Point mutations in a minibinder against a DUF721 domain-containing protein

The target is a DUF721 domain-containing protein from unclassified Candidatus Peregrinibacteria.

Target sequence: MAFDPIQNFFPAAAQNLGFSKTFTSIQICHGFQKILPKMISTPESILNISAKSYSEKTLTLAVSSPLWAQEVTMRKEGIIRQMNADFGDEVIKKLKIELT

Starting binder sequence: HLSPEERAKVEQKVSKAIEESIEKIEAADLNKIEEIDSATVDLNYLYDVQEQVDVPEKEELLSRIENKIDELEEKRAQ

Backbone model:
């Protein structure tokens, strides 16, 4: 049985706080970290790809190497599609990838 | 726009949800890397959310989150 204690954490209470830019960024970045292992099945992905920031419908990802940049690039449209589906709105228009 | 009273009630509900999520993670028997990593992602999220609210139990929530993250990092290394 998969452990997922926070899957429905986004309650009505969060809506009352939740349209500040900071709270929205927290929700989007967390959403990415949750779908990452589903989009890239290699277990090391979570150590090498992270959500850095979100602003103006652009999610910025930090990657540790060109290999991981290529992995994300290959799945870019799928990631955007899955994120927007999970949030029920076009929250992401663009993924930006930064090497660290 | 929320009044101070309305904001306080929302913050209390968010704080309670954070605490309940922490309790579920603390009670779970997490042995697989996938489970540990998923819980760690959730704990980092709870850390970020608790920073956005101003509640009396904030230091307690932060301490529980940080302690569990440390525990999971040690367990992952095994």
């Amino acid at each position: 049985m998969a452990f997922d204690p926070i899957q429905n954490f986004f309650p009505a209470a969060a809506q009352n706080l939740g349209f500040s830019k900071t709270f929205t960024s927290i929700q989007i970045c967390h959403g990415f970290q949750k779908i990452l292992p589903k989009m890239i099945s290699t277990p090391e992905s979570i150590l090498n790809i992270s959500a850095k920031s979100y602003s103006e419908k652009t999610l910025t990802l930090a990657v540790s190497s060109p290999l991981w940049a290529q992995e994300v690039t290959m799945r870019k449209e799928g990631i955007i599609r899955q994120m927007n589906a999970d949030f029920g709105d076009e929250v992401i228009k663009k993924l930006k990838i930064e090497l660290t | 726009h929320l009044s101070p009273e309305e904001r306080a009630k929302v913050e209390q509900k968010v704080s309670k949800a954070i605490e309940e999520s922490i309790e579920k993670i603390e009670a779970a028997d997490l042995n697989k890397i996938e489970e540990i990593d998923s819980a760690t992602v959730d704990l980092n999220y709870l850390y970020d959310v608790q920073e956005q609210v101003d509640v009396p139990e904030k230091e307690e929530l932060l301490s529980r989150i940080e302690n569990k993250i440390d525990e999971l990092e040690e367990k992952r290394a095994q």

All structures and mutation effects here come from computation, not from experiment.

1. Leu46 to Ile. In the starting design, which is the current lead, Leu46 on binder helix 2 rests against target Ile6 and Phe9. By the model's reckoning, the variant is about as good a binder as the current lead, and Leu stays. Ile keeps target Ile6 but loses Phe9, while binder Val53 picks up target Phe23 and some other contacts lapse. The gains and losses probably cancel.

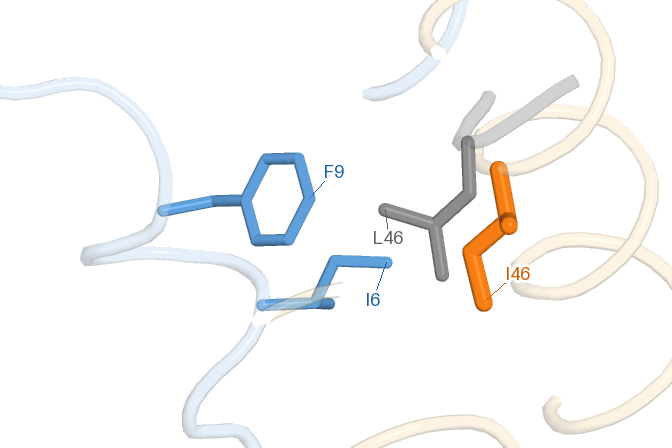
Leu46 to Ile, with the old side chain in gray, the new one in orange, and target Ile6 and Phe9 in blue. The close-ups each come from a single predicted structure, whose polar contacts are dashed; only those that persist from model to model count as bonds in the text.

2. Leu46 to Met. The same leucine, lying against target Ile6 and Phe9, becomes a longer, unbranched residue. This may render the binder less potent at binding the target than the current lead, so it is dropped. Met holds target Phe9 but not Ile6, and binder Ala17 also parts from Phe9. A flexible chain may fill this hydrophobic spot less snugly than branched Leu or Ile.

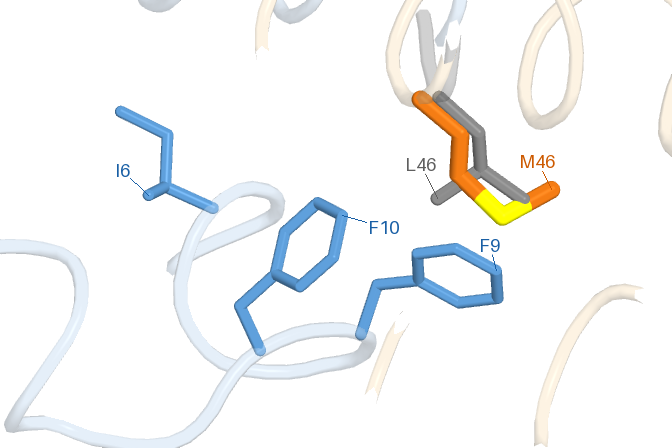
Leu46 to Met, beside target Ile6, Phe9 and Phe10.

3. Val14 to Arg. Val14, on binder helix 1, only grazes target Ala13. The Arg variant is predicted to be a far weaker binder than the current lead and is set aside. Arg reaches target Leu17, but the binder shifts, pulling its Arg7 off target Leu17 and its Val10 off target Ala13. The likely trouble is a long, charged side chain on a nonpolar surface.

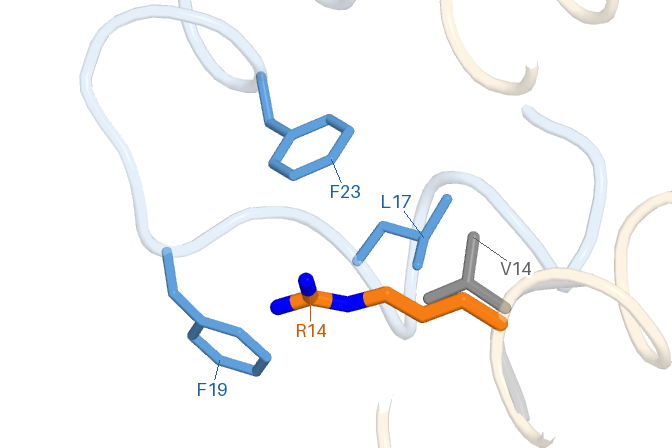
Val14 to Arg near target Leu17, Phe19 and Phe23, with the old binder superimposed on the new pose.

4. Val10 to Ala. Val10, also on binder helix 1, touches target Ala13 and Leu17. By the model's reckoning, the Ala variant binds about as well as the current lead, which stays unchanged. Ala sits against target Asn16 and Leu17, and binder Ile18 and Leu46 both gain contact with target Phe10. That added packing may make up for the smaller side chain.

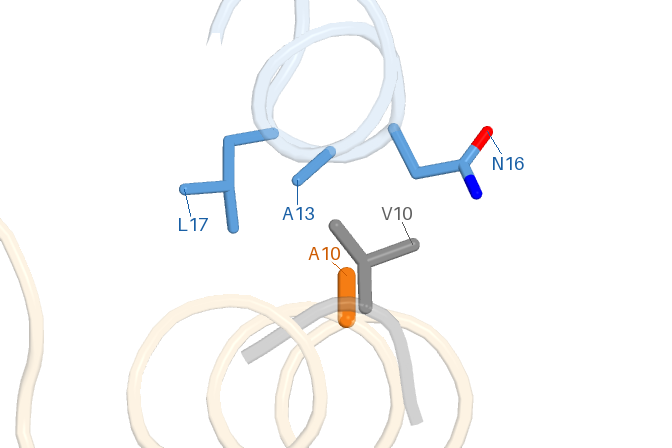
Val10 to Ala, with target Ala13, Asn16 and Leu17.

5. Ser38 to Tyr. Ser38 on binder helix 2 forms a hydrogen bond with target Lys34. The mutation is expected to leave the binder far less potent at binding than the current lead, and it is not kept. Tyr loses the hydrogen bond and merely brushes target Lys34 and Pro37. Its ring probably holds the hydroxyl too far out to stand in for that of serine.

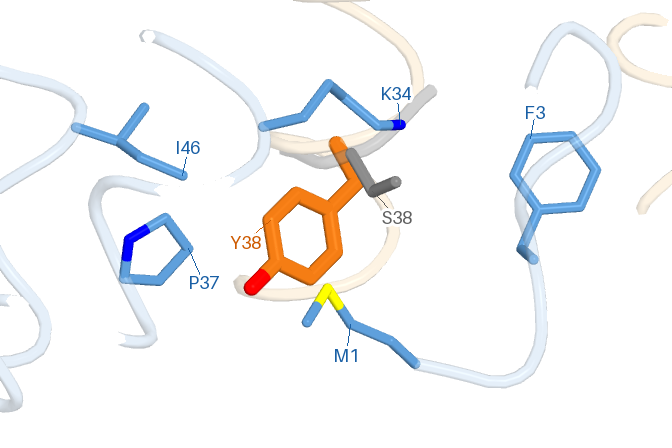
Ser38 to Tyr, with target residues including Lys34, Pro37 and Ile46.

6. Tyr45 to Phe. Tyr45, midway along binder helix 2, lies among target Ile6, Ile26, Gln27 and His30 and hydrogen bonds to Gln27. The Phe variant is predicted to be a stronger binder than the current lead and takes its place. The ring gives up the hydrogen bond, keeps its neighbors and adds target Phe10. This largely hydrophobic site seems to suit a ring with no hydroxyl to bury.

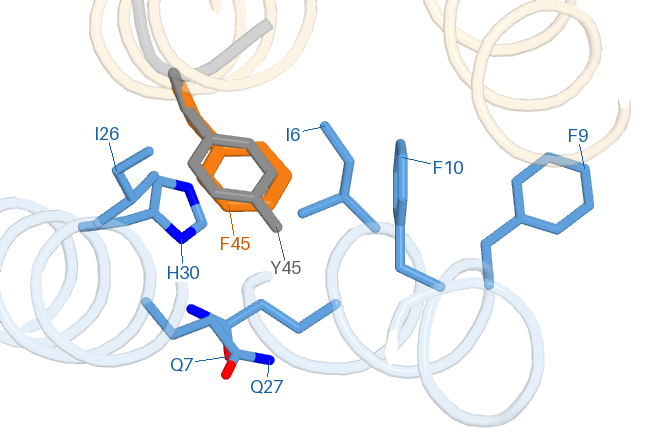
Tyr45 to Phe, among target Ile6, Phe10, Ile26, Gln27 and His30.

7. Asp42 to Gly. Asp42 on binder helix 2 makes a salt bridge with target Lys34, hydrogen bonds to target His30 and touches target Ile6. By the model's reckoning, the Gly variant is a much weaker binder than the current lead, so Asp stays. The variant cannot be placed reliably on the target, and its contacts are unknown. Losing the carboxylate probably removes a polar anchor, and glycine may also loosen the helix.

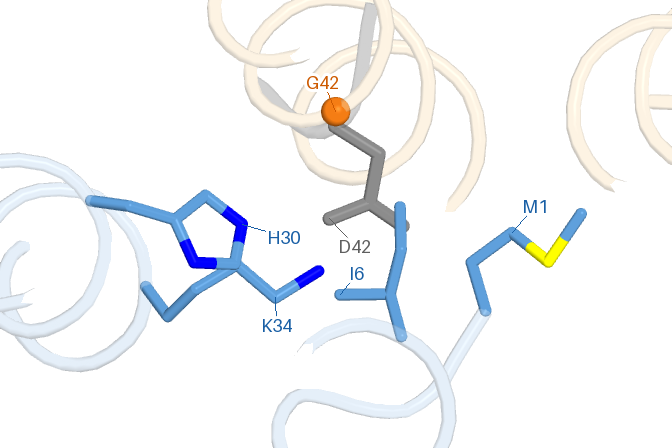
Asp42 to Gly near target Ile6, His30 and Lys34, with the variant superimposed on the earlier design's pose.

8. Asp37 to Gly. Asp37, early in binder helix 2, leans on target Ile46. In the prediction, this mutation renders the binder far less potent at binding than the current lead, and it is discarded. Gly hardly reaches target Ile46. That loss alone does not readily explain so large an effect. Asp often stabilizes the first turn of a helix, so added flexibility may contribute.

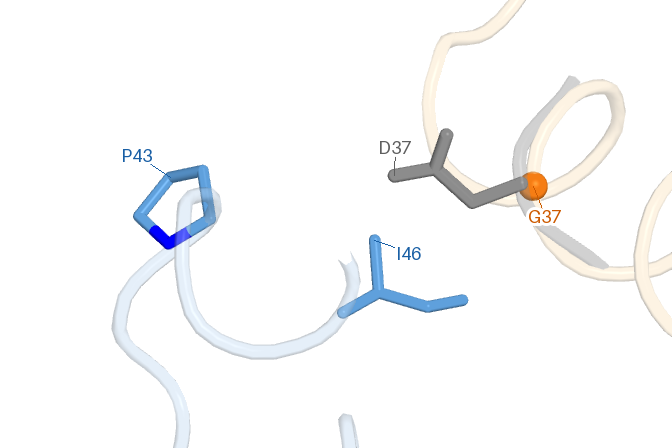
Asp37 to Gly, beside target Pro43 and Ile46.

9. Val10 to Ile. In the current lead, binder Val10 rests only on target Ala13. The Ile variant is modelled as a stronger binder and becomes the current lead, carrying Phe45 with it. Ile spans target Ala13 and Leu17. Since Ala is tolerated here, bulk does not seem essential, but the extra carbon probably covers this nonpolar stretch of target helix more fully.

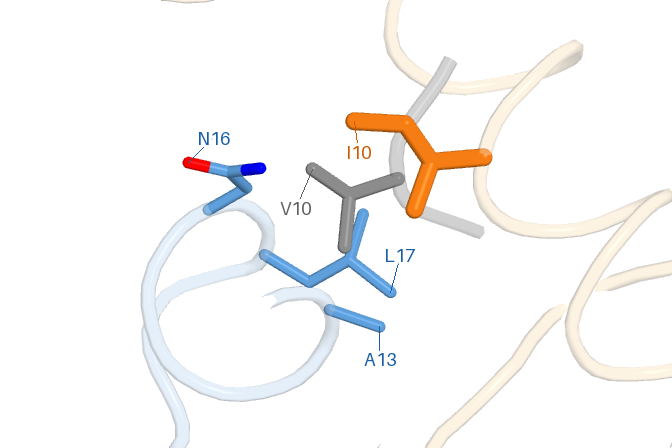
Val10 to Ile, with target Ala13, Asn16 and Leu17.

10. Val41 to Ile. Val41 on binder helix 2 nestles among target Gln33, Lys34 and Ile46. By the model's reckoning, the Ile variant is a weaker binder than the current lead, and Val is retained. The new side chain keeps target Gln33 and Lys34 but loses Ile46, and binder Arg76 loses its hydrogen bond to the backbone of target Pro43. The space may be too tight for another carbon.

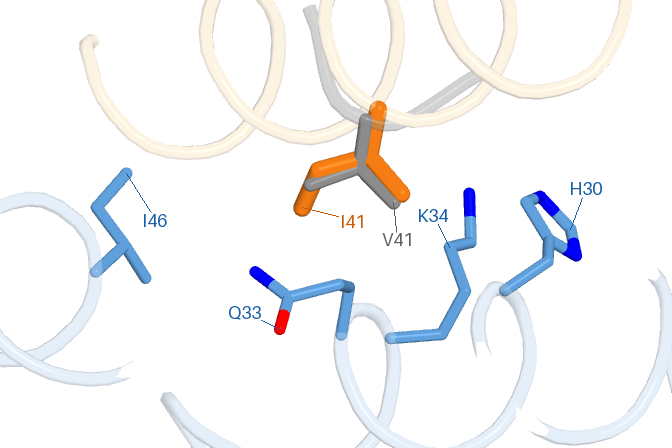
Val41 to Ile, among target His30, Gln33, Lys34 and Ile46.

11. Gln52 to Asp. Gln52, at the end of binder helix 2, touches target Ile26. The change may make the binder less potent at binding the target than the current lead, so it is not adopted. Asp leaves Ile26 for target Phe19 and Ser20, hydrogen bonding to both the side chain and backbone of Ser20. These bonds may not repay the lost packing and the cost of stripping water from a charged group.

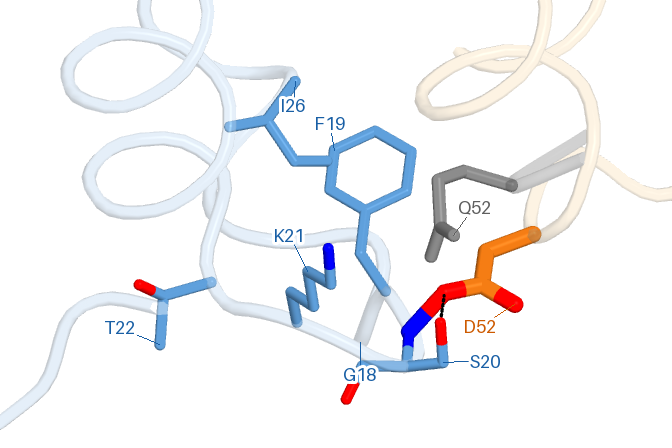
Gln52 to Asp, with target Phe19, Ser20, Thr22 and Ile26.

12. Arg76 to Phe. Arg76 on binder helix 3 hydrogen bonds to the backbone of target Pro43 and lies against target Leu47. The Phe variant is predicted to be a far weaker binder than the current lead and is dropped. Phe makes neither contact and settles on target Ile46 instead. The site appears to favor a long side chain whose tip can donate a hydrogen bond to a backbone carbonyl.

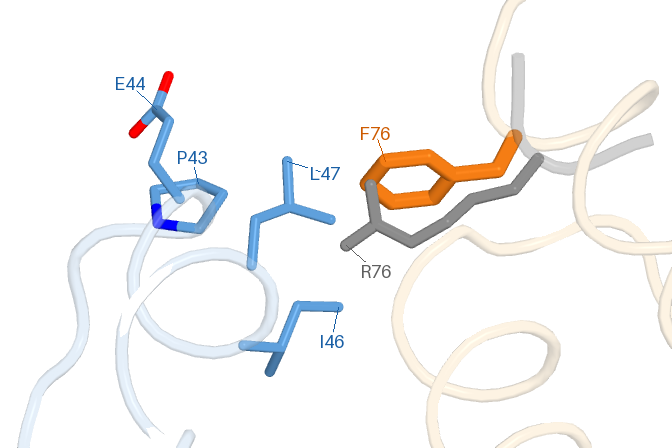
Arg76 to Phe, near target Pro43, Glu44, Ile46 and Leu47.

13. Leu2 to Tyr. Leu2, in the binder's N-terminal loop, touches target Asn16. The mutation is expected to render the binder much less potent at binding than the current lead, and Leu stays. Tyr still touches target Asn16, while binder Arg76, at the other end of the chain, loses its hydrogen bond to target Pro43. The local contacts do not explain the size of the drop.

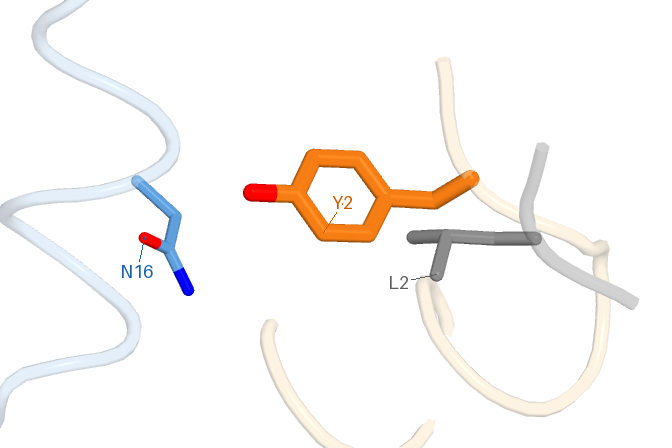
Leu2 to Tyr beside target Asn16, with the old binder superimposed on the new pose.

14. Phe45 to Leu. In the current lead, the ring of binder Phe45 sits against target Phe23, Ile26 and His30. The Leu variant is computed to be a far weaker binder than the current lead and is not kept. No dependable bound arrangement emerges for it. Both Tyr and Phe support a modelled complex, so the site probably needs the size and flat face of an aromatic ring, beyond simple hydrophobicity.

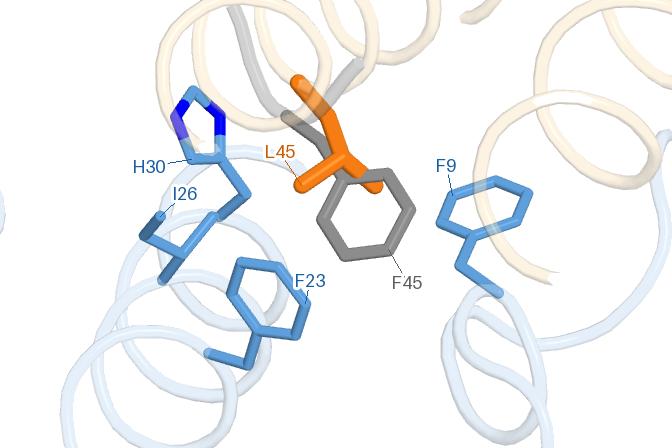
Phe45 to Leu, with target Phe9, Phe23, Ile26 and His30.

15. Ile18 to Asn. Ile18 on binder helix 1 presses against target Phe10. By the model's reckoning, the Asn variant is a much weaker binder than the current lead, so Ile remains. Asn loses target Phe10 and only skims target Ile6. A polar amide is probably a poor substitute for hydrocarbon next to these nonpolar side chains.

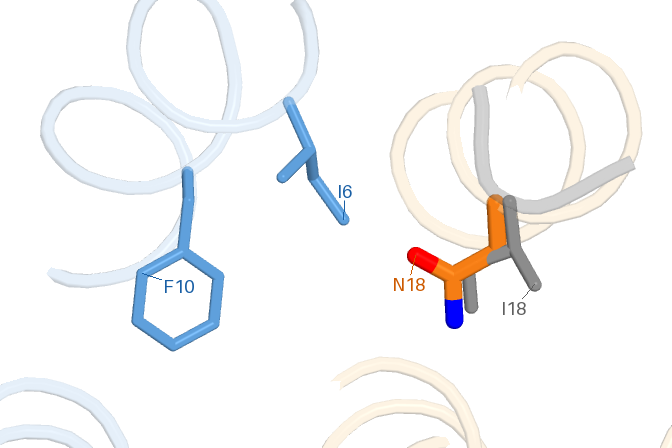
Ile18 to Asn, beside target Ile6 and Phe10.

16. Val41 to Leu. Binder Val41, in contact with target Gln33, Lys34 and Ile46, becomes a residue that branches farther from the backbone. This is predicted to leave the binder far less potent at binding than the current lead, and it is discarded. Like Ile, Leu keeps target Gln33 and Lys34 but loses Ile46. Binder Arg7, Ile10 and Asp37 also lose contacts, which suggests that extra bulk here disturbs how the whole binder sits.

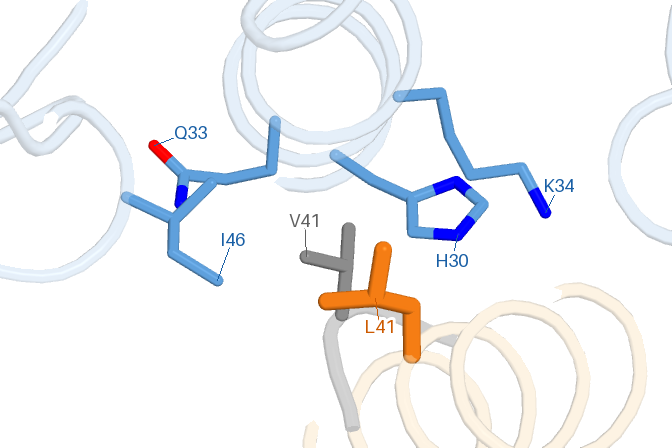
Val41 to Leu, among target His30, Gln33, Lys34 and Ile46.

17. Arg7 to Ile. Arg7 on binder helix 1 lies along target Leu17 and hydrogen bonds to its backbone. In predicted binding, the Ile variant is about the same as the current lead, which keeps Arg. Ile scarcely meets Leu17 and binder Val14 leaves target Phe10, but binder Val53 gains target Leu17 and Phe19. The new packing may offset the losses.

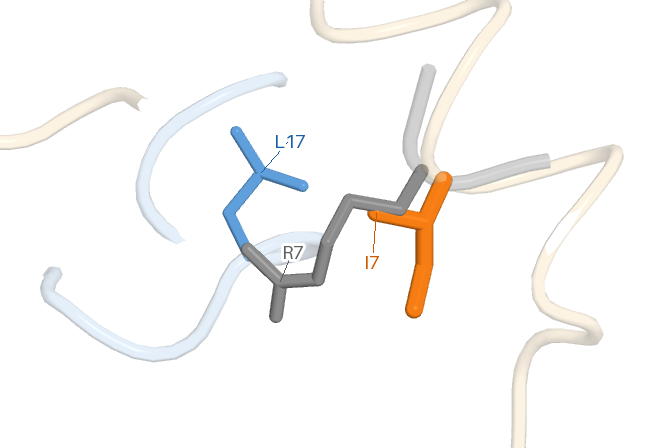
Arg7 to Ile, next to target Leu17.

18. Asp48 to Asn. Asp48 on binder helix 2 rests on target Ile26. The mutation may render the binder more potent at binding the target than the current lead, and it is kept. Asn touches the same residue, so the contacts alone do not explain the gain. A neutral amide is probably easier than a carboxylate to hold against a hydrophobic side chain.

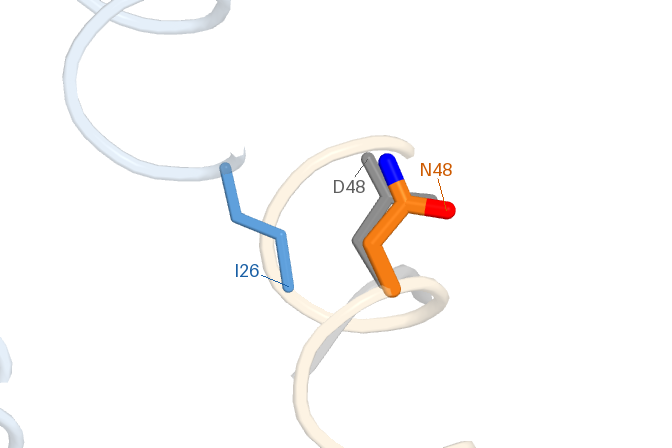
Asp48 to Asn, next to target Ile26.

The best design overall combines Tyr45 to Phe, Val10 to Ile and Asp48 to Asn. It is predicted to bind far better than the starting design, and its interface is modelled with confidence.

Final binder sequence: HLSPEERAKIEQKVSKAIEESIEKIEAADLNKIEEIDSATVDLNFLYNVQEQVDVPEKEELLSRIENKIDELEEKRAQ

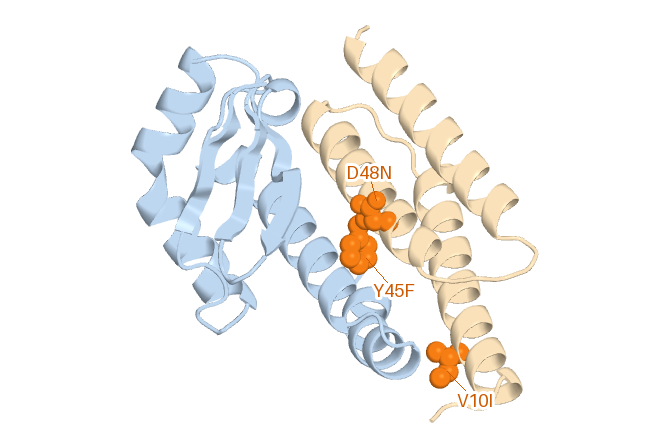
The whole final complex, with the target in pale blue, the binder in pale orange and the side chains that differ from the start as orange spheres.

The predictions favor a binder that covers the target's hydrophobic face with closely fitting, mostly uncharged side chains. Binder position 45 does best with Phe, an aromatic ring without a hydroxyl, set against target Phe10, Phe23, Ile26 and His30. Branched hydrophobic residues support it: Ile at binder position 10 over target Ala13 and Leu17, Ile at 18 on target Phe10, and Leu or Ile at 46. Near target Ile26, neutral amides at binder positions 48 and 52 fare better than Asp.

The modelled interface also relies on a polar patch. Binder Asp42 pairs with target Lys34 and His30, the small binder Ser38 bonds to the same lysine, and binder Arg76 reaches the backbone of target Pro43. Close by, binder Asp37 is worth keeping, and position 41 prefers Val to the larger Ile or Leu. Binder Arg7 appears more forgiving.

The predictions argue against glycine at binder positions 37 and 42, and against the aromatic replacements tried at 2, 38 and 76. They also disfavor Arg at 14, Asn at 18, Met at 46 and loss of the ring at 45. Extra hydrogen bonds are not enough to improve a design here: predicted binding rises when one is removed at position 45 and falls when new ones form at position 52.